User: A tyrosine sits among the helices of this site on DNA polymerase III subunit alpha, from Gammaproteobacteria, and the binder is a nanobody, numbered sequentially along its chain.

The target sequence is: MSTEDYLVKRAKEGLEERLAFLFPDEEERVKRRPEYDERLETELQVINQMGFPGYFLIVMEFIQWSKDNGVPVGPGRGSGAGSLVAYALKITGPRSAGI

The starting design is: QVQLVESGGGLVQPGGSLRLSCAASGSSFSSYDMGWYRQAPGKQRELVAHILSNGYTIYADSVKGRFTISRDNAKNTVYLQMNSLKPEDTAVYYCNEIDPEALGLSISEFLASGSWGQGTQVTVSS

What surrounds that tyrosine?

Expert: Target Y55 lies in a largely hydrophobic patch with F52, F56, I58 and F62, while R77 and S83 sit in loops. Every structure and outcome here is a computed prediction, not a laboratory measurement.

User: Could the first step, D33N/F110M, weaken the interaction?

Expert: Yes, it likely weakens it greatly. Binder D33, in CDR1, hydrogen-bonds to target Y55 and forms a salt bridge with R77, while binder F110, in CDR3, rests against target Y55 and F56. The variant gives up a charge and an aromatic ring and has no reliable pose, so neither mutation can be singled out.

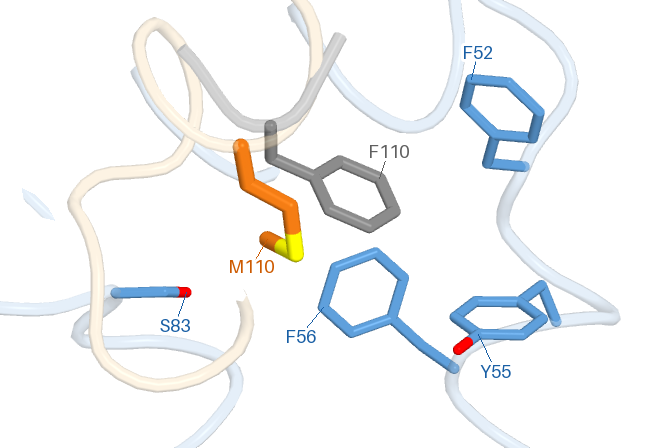
F110M near target F52, Y55, F56 and S83, with the old side chain gray, the new one orange and target residues blue. Throughout, dashed lines are the polar contacts of just the one model drawn; the description keeps to bonds found in a majority of the models.

User: Is L103E positive, negative or null for affinity?

Expert: Null, most likely. In CDR3, the leucine touches target Y55, F56, V59 and I91, whereas glutamate finds no stable partner. Binder L105 also loses its backbone hydrogen bond to target S83. New contacts from binder H50 and L111 may compensate, but the starting design stays.

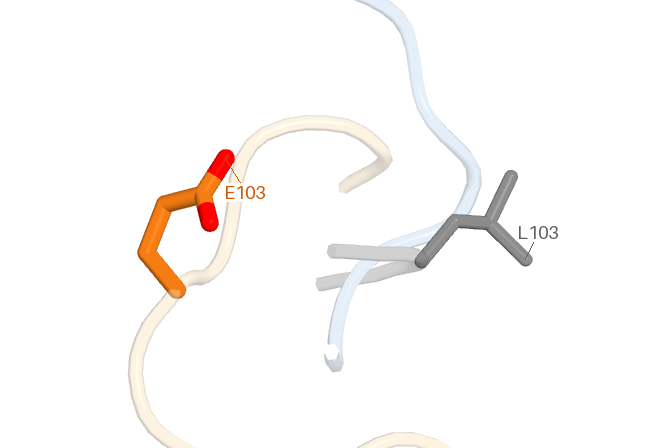
L103E, with the old binder laid onto the new pose and no target residue close enough to draw.

User: How does F110I alone change affinity?

Expert: It probably lowers it, and the variant cannot be placed with confidence. Isoleucine is still hydrophobic, but its branched shape may be a poor substitute for a flat ring against target Y55 and F56.

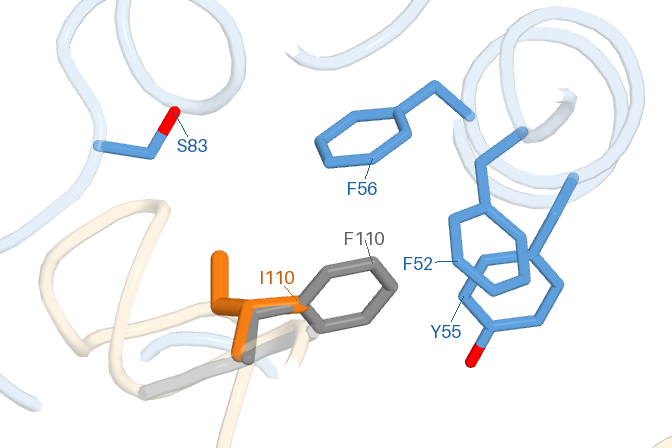
F110I near target F52, Y55, F56 and S83.

User: Would N54V/Y56F bind less well than the starting design?

Expert: No, it is predicted to bind better, and it becomes the working design. Both CDR2 positions touch target F62 before and after, but the new phenylalanine also reaches target I58 and W65. Shedding polar groups plausibly suits this greasy surface, though the two mutations share the credit.

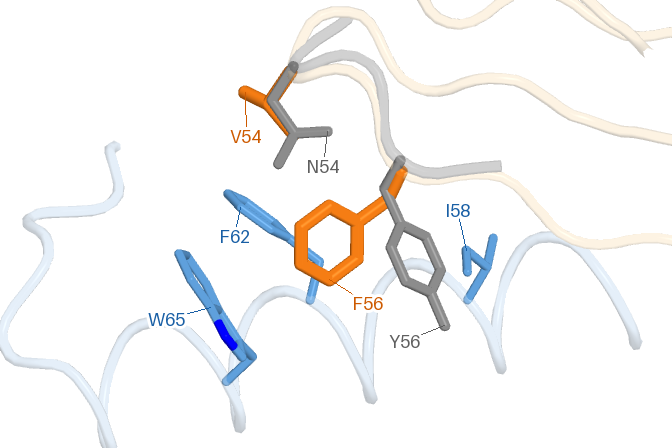
N54V/Y56F near target I58, F62 and W65, with the old binder laid onto the new pose.

User: Is I107R a gain or a loss for binding?

Expert: A large predicted loss. Binder I107, in CDR3, nestles against target E43, V46, I47 and S83, and with arginine no dependable pose emerges. Despite the nearby glutamate, a long, charged side chain presumably fits badly against the valine and isoleucine.

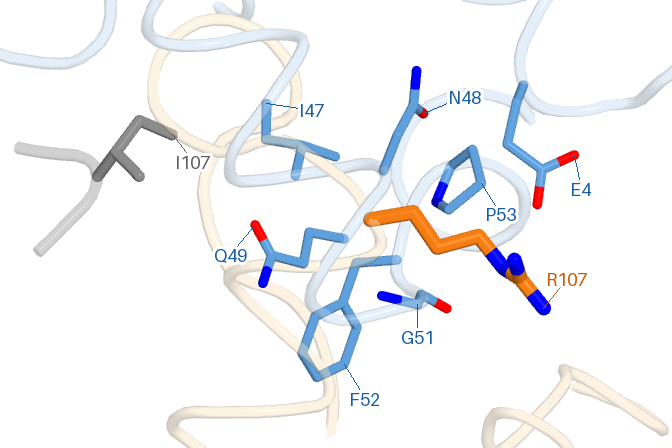
I107R laid onto the earlier design's pose, with target residues including I47, N48, Q49 and F52.

User: Could I107V weaken the interaction?

Expert: Unlikely; it should stay similar. Valine keeps target E43, V46 and I47 and lets go only of S83, suggesting that a compact hydrophobic group is enough here. The working design retains isoleucine.

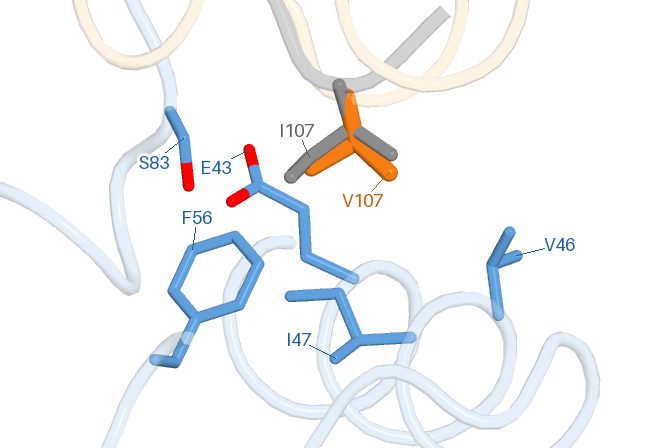
I107V near target E43, V46, I47, F56 and S83.

User: How would you rate D33S for affinity?

Expert: Strongly negative, most likely. In the working design, the aspartate lies against target Y55 and hydrogen-bonds to it; the serine variant has no trustworthy pose. Serine is shorter and uncharged, so it may be unable to reproduce that bond.

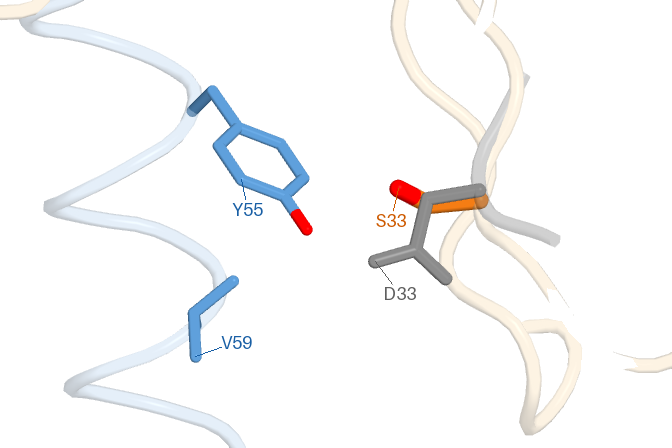
D33S laid onto the earlier design's pose, near target Y55 and V59.

User: What does L103V do to affinity?

Expert: It probably raises it, and the mutation joins the working design. Valine keeps target Y55, F56 and I91 but no longer reaches V59. Binder G104 gains a backbone hydrogen bond to target S83, as binder I107 slips away from that serine. The shorter side chain may let the loop settle more favorably.

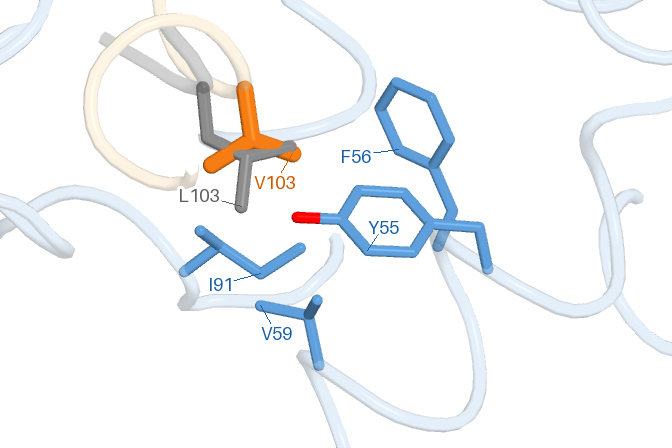
L103V near target Y55, F56, V59 and I91.

User: Would the binder mutation I58T bind less well than the working design?

Expert: No, it is expected to bind about as well. This CDR2 isoleucine touches target G54 and I58, and threonine keeps only the latter. The glycine contact seems to matter little, and the working design is unchanged.

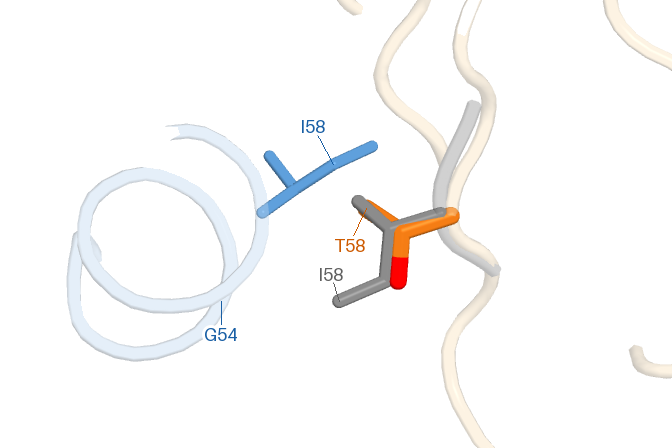
Binder I58T near target G54 and I58.

User: Is V103L/G104W a gain or a loss?

Expert: A loss, by the prediction. Leucine regains target V59 but loses I91. Tryptophan reaches target R77, G78 and T92, without the glycine's backbone bond to S83. Losing that bond may hurt, but leucine has already fared worse than valine, so the tryptophan's share is unclear.

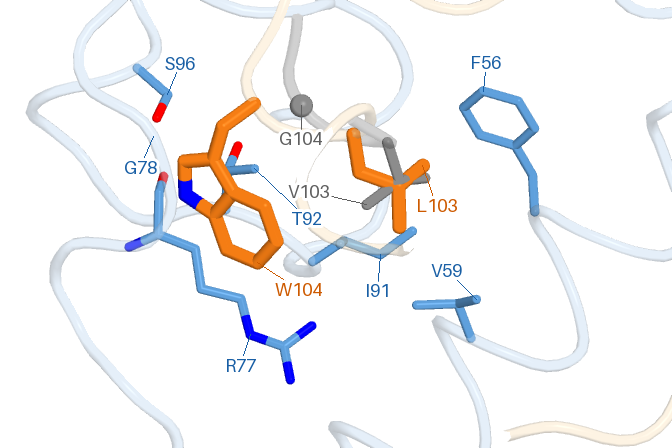
V103L/G104W with target residues including F56, V59, R77, G78, I91 and T92.

User: Could G104Y/F110E weaken the interaction?

Expert: Yes, it likely weakens it severely, leaving no credible pose. Binder G104 bonds to the backbone of target S83, and binder F110 now touches target F52, Y55 and F56. Bulk in place of glycine or a charge among those rings could each be responsible.

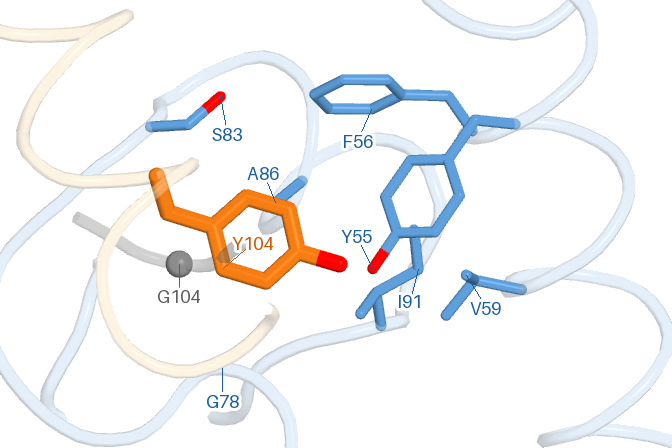
G104Y with target residues including Y55, F56, G78, S83 and I91.

User: Positive, negative or null for D33F/L52S?

Expert: Very negative, most likely. Phenylalanine trades the hydrogen bond to target Y55 for contacts with I58, V59 and F62. In CDR2, binder L52 spans target Y55, I58 and F62, while serine keeps only I58. Neighboring contacts shift too, and both positions lose their hold on the tyrosine, which may explain the drop.

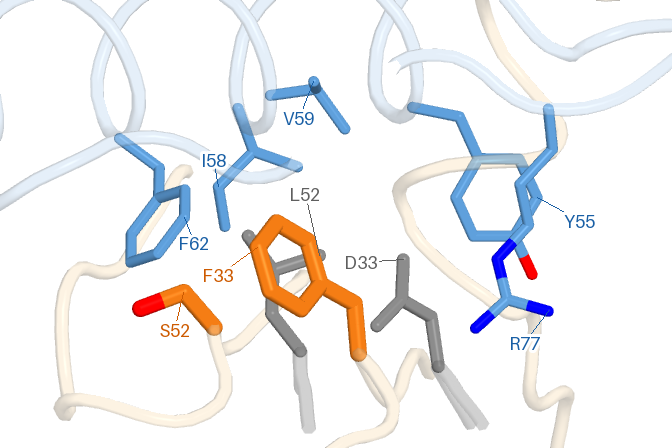
D33F/L52S near target Y55, I58, V59, F62 and R77.

User: How does G104E affect affinity?

Expert: It probably lowers it. Glutamate touches target G76 and T92 and hydrogen-bonds to the backbone of R77, but the backbone bond to S83 disappears, as it does with tryptophan. This single mutation suggests that glycine permits a loop shape worth more than the added contacts.

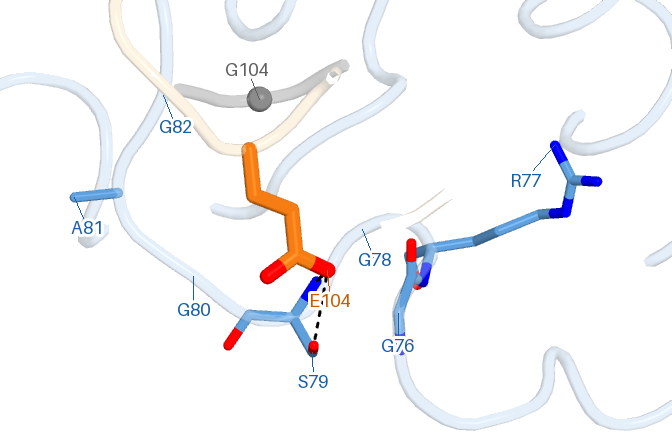
G104E beside the target loop from G76 to G82, including R77.

User: Would V54N/F56Y bind less well than the working design?

Expert: Yes, far less well, according to the prediction. Both restored residues still touch target F62, and the tyrosine keeps W65 but loses I58. Binder L52 also parts from target Y55, and binder I58 from target G54. This supports the nonpolar pair, although these modest changes hardly account for so large a drop.

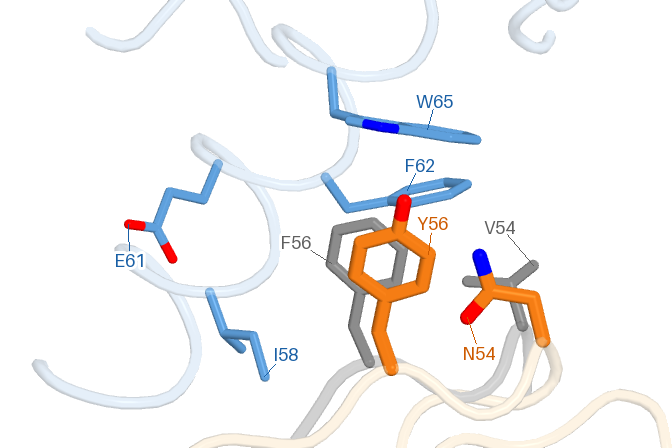
V54N/F56Y near target I58, E61, F62 and W65.

User: Does G114I come out as a gain or a loss?

Expert: Seemingly a gain for predicted binding, and it is carried into the working design. This CDR3 glycine has no lasting target contact, whereas isoleucine leans on target F52. It plausibly covers more of that ring without displacing another contact.

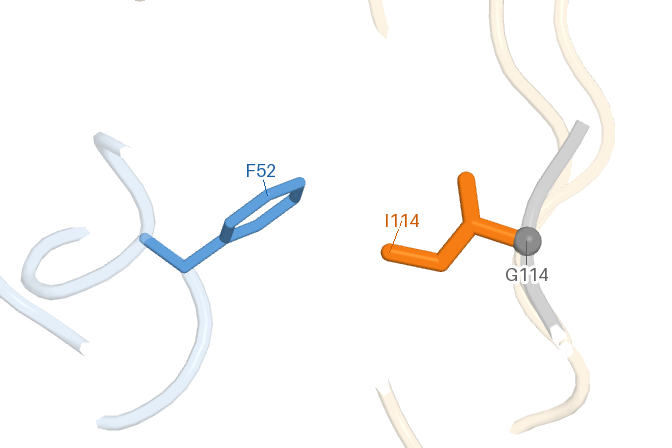
G114I beside target F52.

User: Could D33A/L52F weaken the interaction?

Expert: Yes, it likely weakens it sharply. Alanine only grazes target Y55 and cannot make the aspartate's hydrogen bond. The new phenylalanine keeps target I58 and F62 but swaps Y55 for V59, and binder L47 picks up target G54. The result fits the other losses on replacing D33, though L52F may contribute.

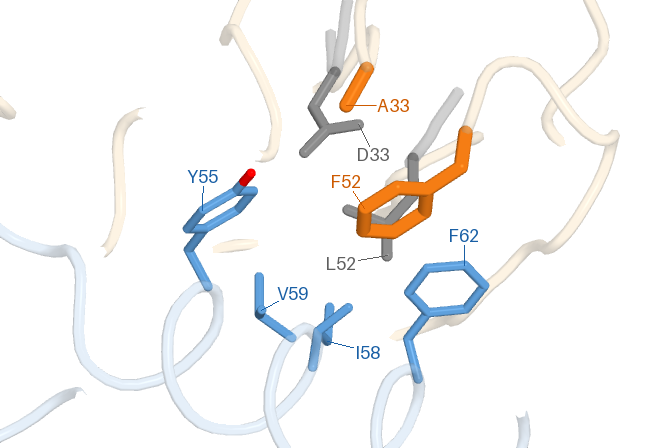
D33A/L52F near target Y55, I58, V59 and F62.

User: Which design is best overall?

Expert: The one carrying N54V/Y56F/L103V/G114I. It has a confidently modelled interface and is predicted to bind far better than the start.

Its sequence is: QVQLVESGGGLVQPGGSLRLSCAASGSSFSSYDMGWYRQAPGKQRELVAHILSVGFTIYADSVKGRFTISRDNAKNTVYLQMNSLKPEDTAVYYCNEIDPEAVGLSISEFLASISWGQGTQVTVSS

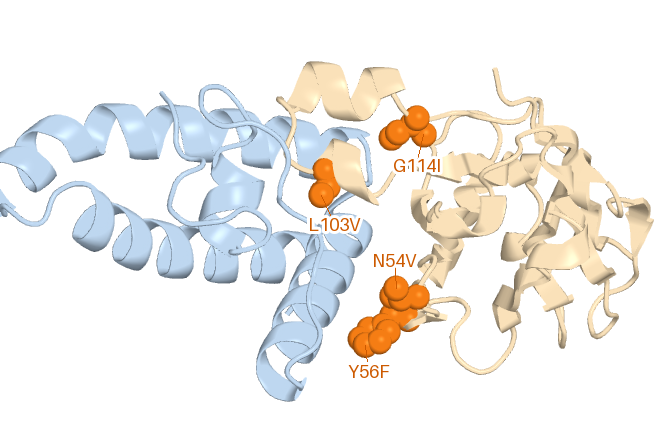
The final complex, with the target pale blue, the binder pale orange and side chains that differ from the start as orange spheres.

User: What does this target want from a binder?

Expert: The predictions favor a hydrogen bond to target Y55 surrounded by hydrophobic packing. Binder D33 supplies the bond, and every variant lacking it fares far worse, though only serine appears on its own. Binder F110 offers an aromatic ring to target F52, Y55 and F56, and binder I114 adds cover on F52. In CDR2, the favored set is L52, V54 and F56, nonpolar side chains that together meet target Y55, I58, F62 and W65.

Along CDR3, valine is preferred at binder 103, glycine at 104 for the backbone bond to target S83, and isoleucine or valine at 107 against target V46 and I47. Binder 58 tolerates threonine.

The predictions argue against replacing binder D33 or F110, putting arginine at 107, adding a large side chain at 104, or restoring the polar pair at 54 and 56. Extra contacts seem to be a poor trade when they cost the hydrogen bond to target Y55 or the one from binder G104 to target S83.